The target is a phosphopantetheine binding protein from Eubacteriales, or possibly one domain of it.

Target sequence: MQLTDDMILSLIANACGTPRALEEGMDLIESGLMDSLARITLFEGLEDLGVELSPTQLAPDALRSAPAILAAVHAAL

Starting binder sequence: PDYNTPRGRALETALQRFFSFGDRFVRRRAAANGEDLTEAEILERIMAIARVLLDPDEIDPFREFLEEELRKQ

The two are predicted to dock like this:
């Protein structure tokens, strides 16, 4: 199976519980969408897609937006 | 650590309480290269992961709960 950006974006929306997580300019941290449950869901979902992000080695703002998460995933590939 | 020991089960209980379905993810990441790690080293890794995954106000309650569960053993 070939991993696509759309699959990662869908996971982000699912983890945050709303497709609004993908809106241009959305700050997932300030909005409260990237809470504890969302973070756990995101990391577990990424592993299910074959992506192993290291929680302790992420840049400080890696989870702040969908583009930042995409960049972190691409860097891990 | 061996999660089939009393202290291993205490750790599992704390992870299940605070991480829900994410407890297995935390266990896998903490145990990476883990056969030579002491319990203290494993606990340090678990706390480092918790600081990323848990909300800030959950970190101290998690630490206290984990320490109490381990003390009971």
């Amino acid at each position: 199976m070939q991993l696509t950006d759309d699959m990662i974006l869908s996971l982000i929306a699912n983890a945050c519980g709303t497709p609004r997580a993908l809106e241009e300019g959305m700050d997932l941290i300030e909005s409260g969408l990237m809470d504890s449950l969302a973070r756990i869901t995101l990391f577990e979902g990424l592993e299910d897609l074959g992506v192993e992000l290291s929680p302790t080695q992420l840049a400080p703002d890696a989870l702040r937006s969908a583009p930042a998460i995409l960049a972190a995933v691409h860097a891990a590939l | 650590p061996d999660y089939n020991t009393p202290r291993g089960r205490a750790l599992e209980t704390a992870l299940q309480r605070f991480f829900s379905f994410g407890d297995r993810f935390v266990r896998r990441r903490a145990a990476a290269n883990g056969e030579d790690l002491t319990e203290a080293e494993i606990l340090e890794r678990i706390m480092a992961i918790a600081r990323v995954l848990l909300d800030p106000d959950e970190i101290d309650p998690f630490r206290e709960f984990l320490e109490e569960e381990l003390r009971k053993q």

All structures and outcomes here are computed predictions, and none has been confirmed by experiment.

What happens when the binder takes Phe21His and Asp55Tyr together? Phe21, on its first helix, rests against the target's Leu37, Ile40, Thr41 and Glu44, while Asp55, in a loop, contacts target Ser36 and forms a salt bridge with Arg39. The mutant ranks about level with the starting design, which remains the baseline. The binder shifts, leaving His21 grazing target Glu44 and Glu47, and Tyr55 against target Asp35 and Ser36. Gains and losses may cancel.

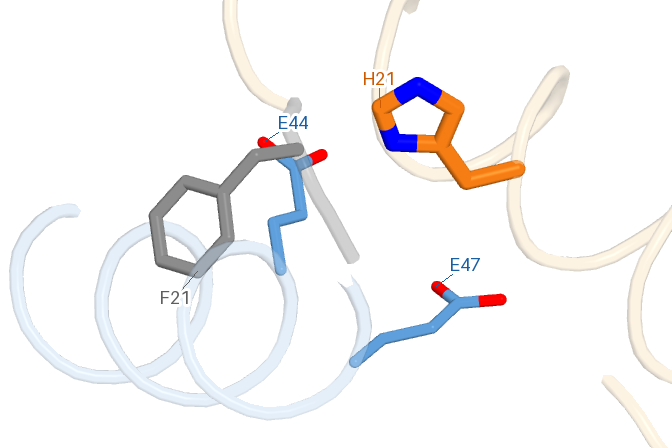
Phe21His near target Glu44 and Glu47, with the old binder laid onto the new pose, the old side chain gray, the new one orange and target residues blue. Here and below, any dashes link polar atoms that lie close in one sampled model; the text goes by what most predictions agree on, which may be fewer bonds.

How does the pair Ala14Arg and Leu66Ala fare? Neither Ala14, on the binder's first helix, nor Leu66, on its third, has a lasting contact with the target. Predicted binding is much stronger, and both mutations enter the baseline. Arg14 only brushes target Ile40 and Ala66 stays clear, but the pose shifts and binder Arg17 now meets target Ile40, Thr41 and Glu44. This reseating may explain the gain, though neither mutation can be credited alone.

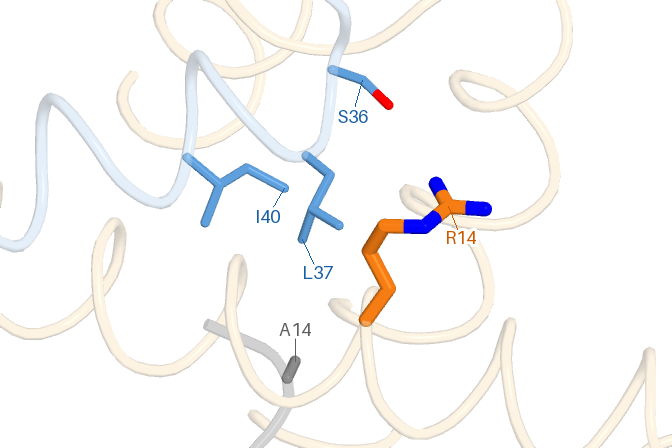
Ala14Arg near target Ser36, Leu37 and Ile40, with the old binder laid onto the new pose.

Does reversing a charge on the binder's third helix, with Glu67Arg, make a difference? Glu67 has no regular partner on the target. The ranking is essentially unchanged, and the baseline keeps its glutamate. Arg67 finds no partner either, so the position probably lies too far from the interface for its charge to matter.

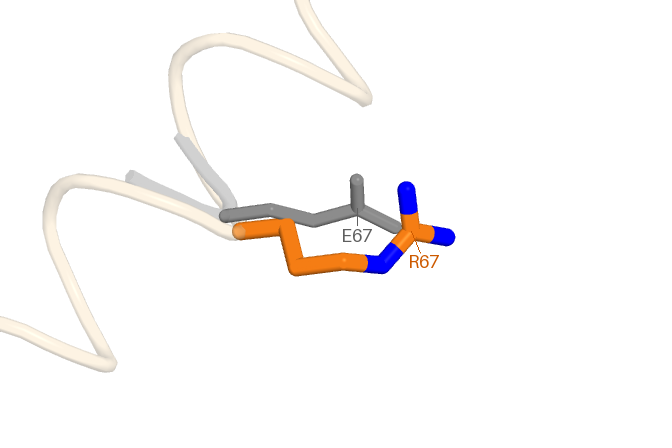
Glu67Arg, with no target residue close enough to be drawn.

What does Phe21Ala do? In the current pose, the binder's Phe21 lies against Phe43, Glu44 and Glu47 on a target helix. The mutant ranks far lower and is dropped. Ala21 touches target Ile40 and Glu44 but misses Phe43, and binder Arg17 loses its packing against the target. A methyl group probably cannot fill the space that the aromatic ring covers.

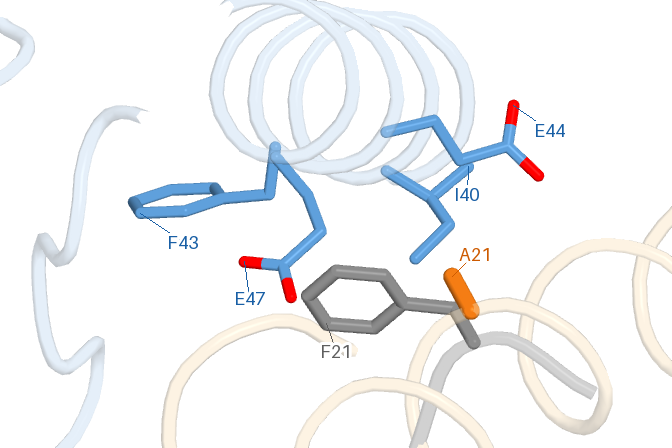
Phe21Ala beside target Ile40, Phe43, Glu44 and Glu47.

What comes of Leu53Gln, on the binder's second helix? Leu53 sits against the target's Phe43 and Pro55, and its backbone hydrogen-bonds to target Arg39. Predicted binding is weaker, so the leucine stays. Gln53 keeps the Arg39 and Phe43 contacts but trades packing on Pro55 for a hydrogen bond to its backbone. That bond probably does not repay the cost of burying a polar amide on a hydrophobic patch.

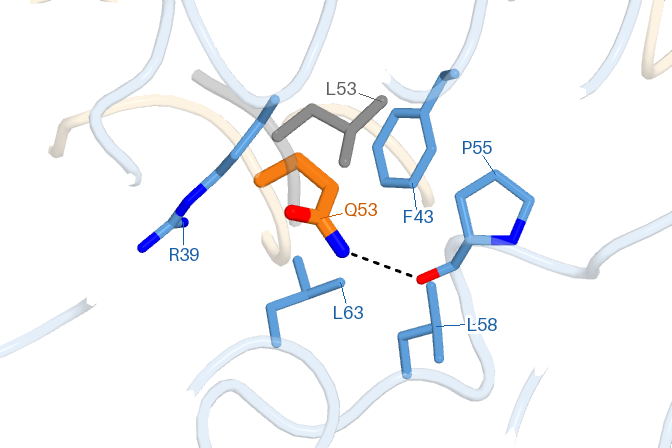
Leu53Gln among target Arg39, Phe43, Pro55, Leu58 and Leu63.

How do two aromatic side chains, from Val52Trp and Leu53Tyr, fare in this region? The binder's Val52 touches target Pro55, and its Leu53 meets target Arg39, Phe43 and Pro55. The pair ranks lower and is not kept. Trp52 spreads across target Phe43, Pro55 and Leu58, and Tyr53 across Arg39, Ile40 and Phe43, but binder Phe25 parts from target Ser54 and Pro55. The added bulk may disturb neighboring packing, although the share of each mutation is unknown.

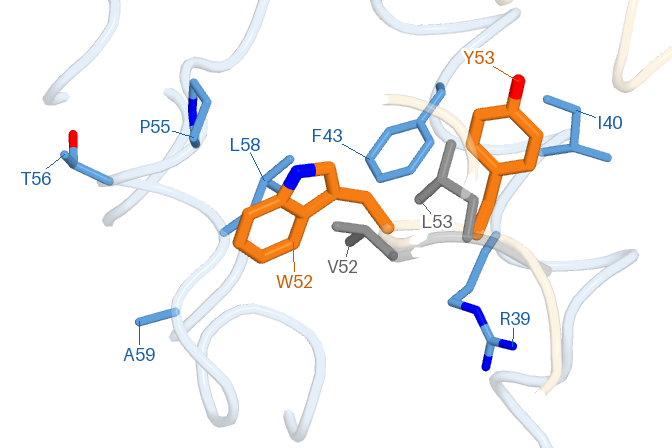
Val52Trp and Leu53Tyr with nearby target residues, including Arg39, Ile40, Phe43, Pro55 and Leu58.

What is the effect of Asp55Ala? This aspartate in the binder's loop forms a salt bridge with target Arg39. The mutant ranks higher and becomes the baseline. Ala55 makes only glancing contact with target Ser36, but charge pairs rearrange elsewhere: binder Arg24 replaces Arg29 as a partner of target Glu47, and binder Arg28 pairs with target Glu52. Releasing the loop may let the first helix settle better against these acidic residues.

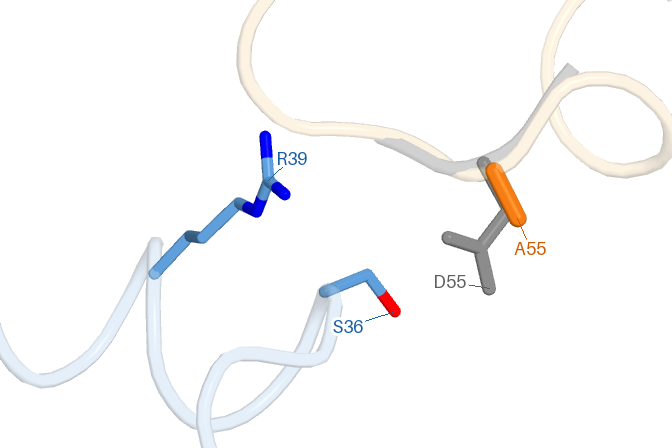
Asp55Ala near target Ser36 and Arg39.

What if Arg17Val and Leu54Val are made together? The binder's Arg17 lies along target Ile40, hydrogen-bonds to Thr41 and forms a salt bridge with Glu44, while binder Leu54 hardly reaches target Ser36. Predicted binding is much weaker, and the baseline stands. Val54 skims Ser36 as before, but Val17 retains only a faint contact with Ile40. Losing the arginine's interactions is the likelier cause, though the pair does not isolate it.

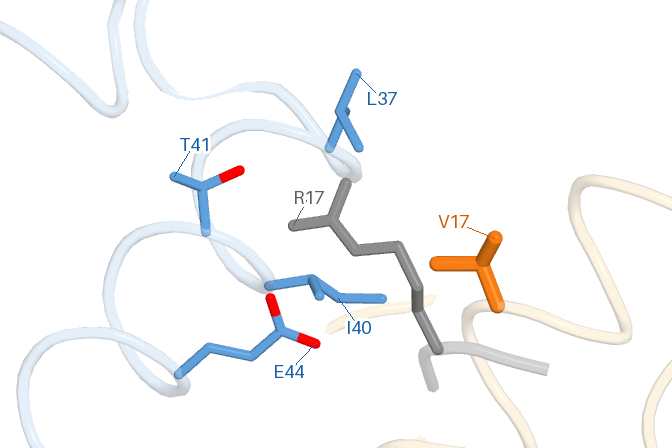
Arg17Val facing target Leu37, Ile40, Thr41 and Glu44.

Where does a mutant with Arg24Pro and Glu58Lys rank? Binder Arg24 pairs with target Glu47, and binder Glu58 hydrogen-bonds to target Ser36. It ranks lower, and neither mutation is carried forward. Both new residues lack a stable contact with the target. Either lost interaction could matter, and proline, which has no backbone amide hydrogen, may also strain the first helix.

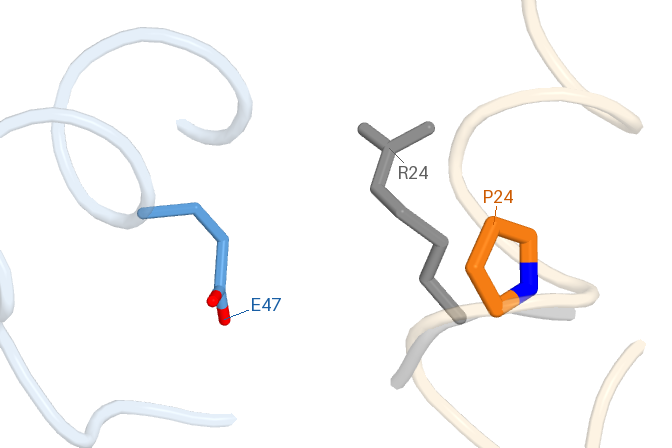
Arg24Pro beside target Glu47.

What does Arg17Trp do on its own? The binder's arginine engages target Ile40, Thr41 and Glu44. This mutant ranks far below the baseline and is set aside. Trp17 merely grazes Ile40 and Glu44, with no hydrogen bond to Thr41 and no salt bridge. Together with the valine mutant, this suggests that the site favors a long, flexible, positively charged side chain over a hydrophobic one, whether small or large.

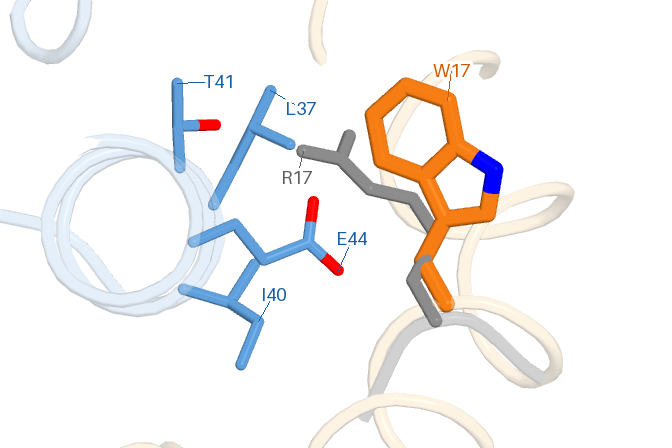
Arg17Trp facing target Leu37, Ile40, Thr41 and Glu44.

How does the binder respond to Phe18Tyr with Leu53Glu? Its Phe18 leans on target Ser36 and Ile40, and its Leu53 on target Phe43. Much weaker predicted binding follows, so the baseline holds. Tyr18 adds a hydrogen bond to Ser36, and Glu53 gains a salt bridge with target Arg39 but leaves Phe43. As with glutamine, a polar group at binder position 53 may be a poor substitute for hydrophobic packing, though the tyrosine could also contribute.

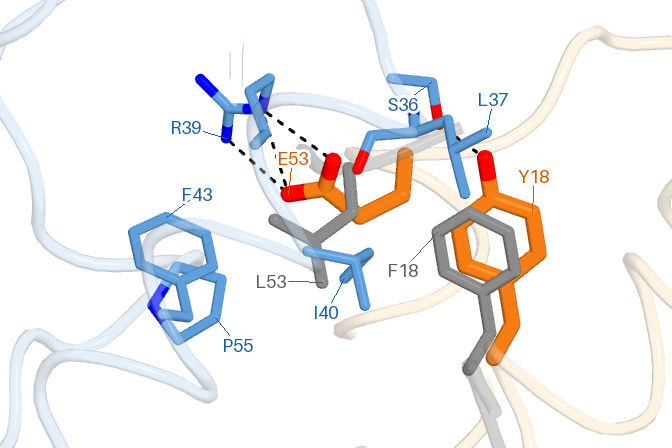
Leu53Glu and Phe18Tyr with target Ser36, Leu37, Arg39, Ile40, Phe43 and Pro55.

And what of Phe18Ala alone? The ring being replaced contacts target Ser36 and Ile40. Predicted binding is stronger, and the mutation joins the baseline. Ala18 still touches Ile40, while binder Arg14, one helical turn away, now hydrogen-bonds to target Ser36 and settles against Ser36 and Leu37. The ring may have been keeping that arginine from its partners.

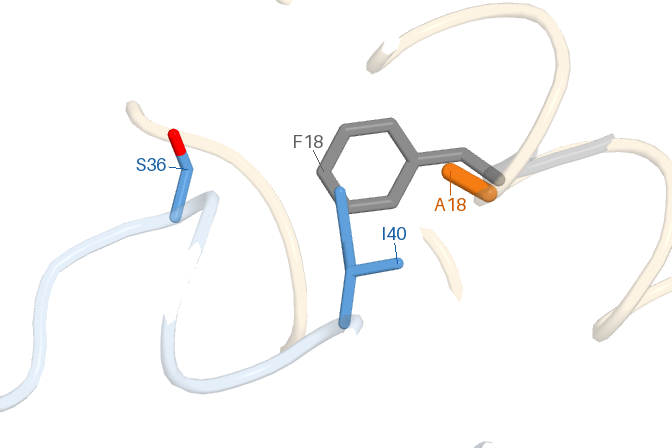
Phe18Ala next to target Ser36 and Ile40.

What follows from Arg14Tyr and Val52Leu? Binder Arg14 covers target Ser36, Leu37 and Ile40 and hydrogen-bonds to the serine, while binder Val52 touches target Pro55 and bonds through its backbone to Arg39. The mutant ranks lower and is left behind. Tyr14 covers the same residues without the hydrogen bond, and Leu52 additionally reaches target Phe43. The missing bond may be responsible, but extra bulk at binder position 52 cannot be excluded.

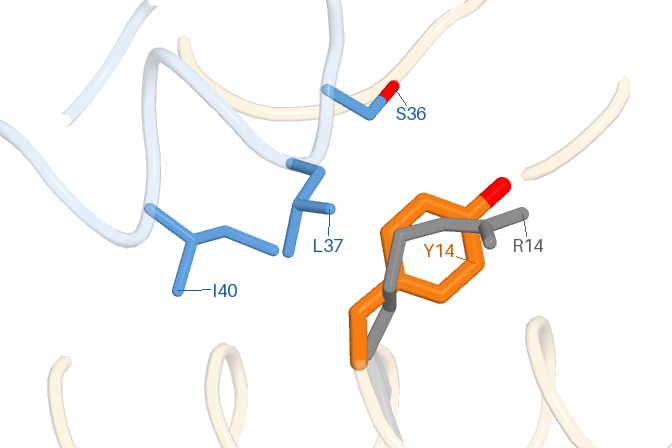
Arg14Tyr against target Ser36, Leu37 and Ile40.

Does Ala18Leu move the ranking? The binder's Ala18 contacts only target Ile40. Predicted binding is about the same, and alanine remains in the baseline. Leu18 also rests on Ile40, and binder Arg14 loses some packing on target Ser36 while keeping its hydrogen bond. The position seems to accommodate aliphatic side chains more readily than a rigid aromatic ring.

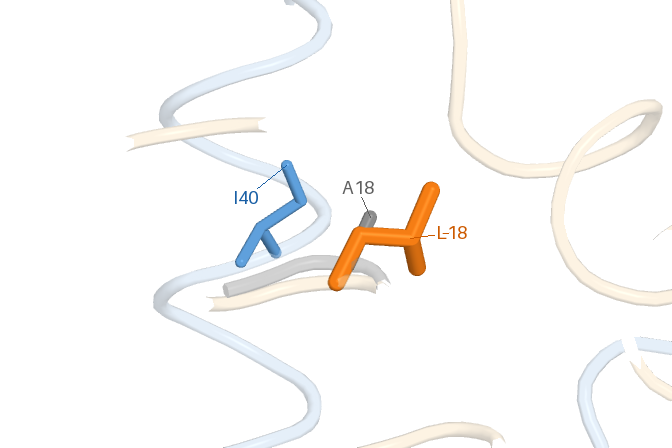
Ala18Leu beside target Ile40.

What happens when Arg29Glu reverses a charge on the binder's first helix? Arg29 lies against target Glu52 and forms a salt bridge with it. The ranking scarcely moves, and the baseline is retained. Glu29 only skims target Gln57, while binder Arg28 gains packing on target Glu47. The lost bridge may be worth little, perhaps because Arg28 also pairs with Glu52.

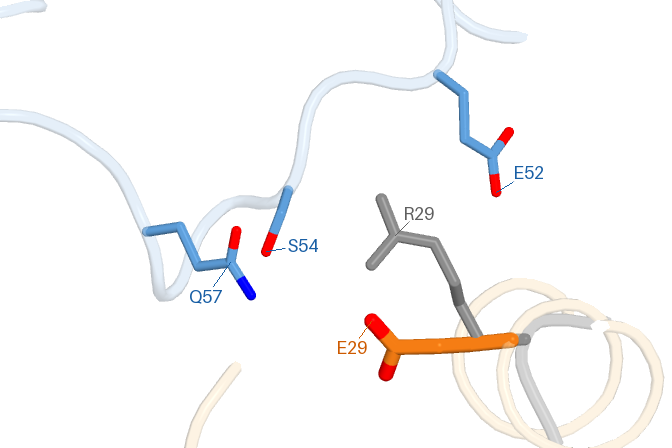
Arg29Glu near target Glu52, Ser54 and Gln57.

How about Arg29Gln combined with Ala50Gly? Binder Arg29 pairs with target Glu52, whereas Ala50, on the binder's second helix, makes no consistent target contact. This mutant ranks alongside the baseline and does not replace it. Gln29 keeps a trace of contact with Glu52, and Gly50 stays off the target. With positive, negative and neutral residues faring alike, charge at binder position 29 appears unimportant.

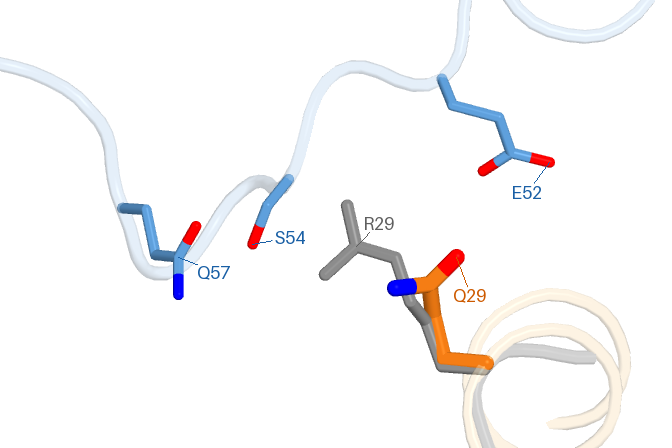
Arg29Gln near target Glu52, Ser54 and Gln57.

What do Arg24Trp and Val52Arg do together? The binder's Arg24 forms a salt bridge with target Glu47, and its Val52 contacts target Pro55 and Arg39. Predicted binding is far weaker, and both mutations are discarded. The binder adopts a different pose, with Trp24 on target Met7, Ser10, Leu11 and Asn14, and Arg52 paired with target Glu44 and Asp48. Removing a salt bridge, placing a charge by the hydrophobic patch, or both may disfavor the earlier arrangement.

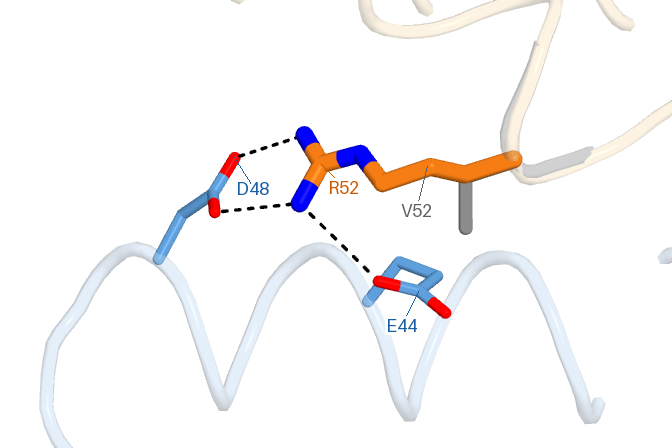
Val52Arg near target Glu44 and Asp48, with the old binder laid onto the new pose.

The best design overall carries Ala14Arg, Phe18Ala, Asp55Ala and Leu66Ala. It ranks far higher than the starting design, and its interface is predicted with confidence.

Final binder sequence: PDYNTPRGRALETRLQRAFSFGDRFVRRRAAANGEDLTEAEILERIMAIARVLLAPDEIDPFREFAEEELRKQ

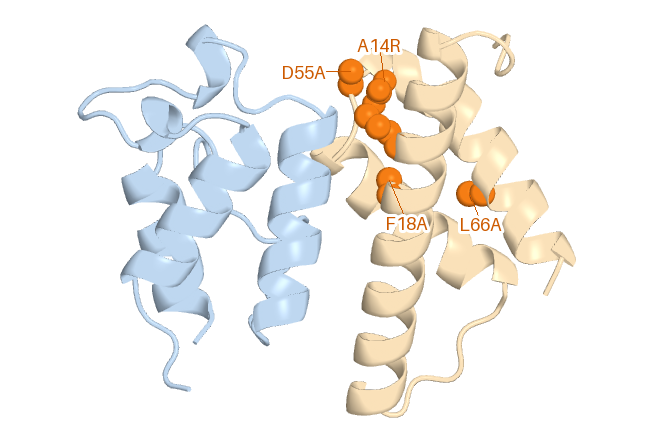
The whole final complex, with the target pale blue, the binder pale orange and side chains that differ from the start as orange spheres.

The predictions favor a binder that covers the target's Phe43 and Pro55 with hydrophobic side chains and flanks them with arginines. At the center, that means an aromatic ring at binder position 21 and modest aliphatic residues, valine and leucine, at 52 and 53. Binder Phe25 and Ile49 also touch Pro55, though no mutant tests them. On one flank, binder Arg17 engages target Ile40, Thr41 and Glu44, and binder Arg14 reaches target Ser36, with alanine or leucine at position 18 apparently leaving it room. On the other, binder Arg24 and the untested Arg28 face the acidic patch of target Glu47 and Glu52. Alanine is favored over aspartate at binder position 55, while positions 29 and 67 tolerate charge reversal.

The predictions argue against hydrophobic replacements for binder Arg17, an aromatic ring at 18, alanine at 21 and polar residues at 53. Larger side chains at 52, tyrosine at 14, and proline or tryptophan at 24 also look unfavorable, although that evidence comes only from paired mutations.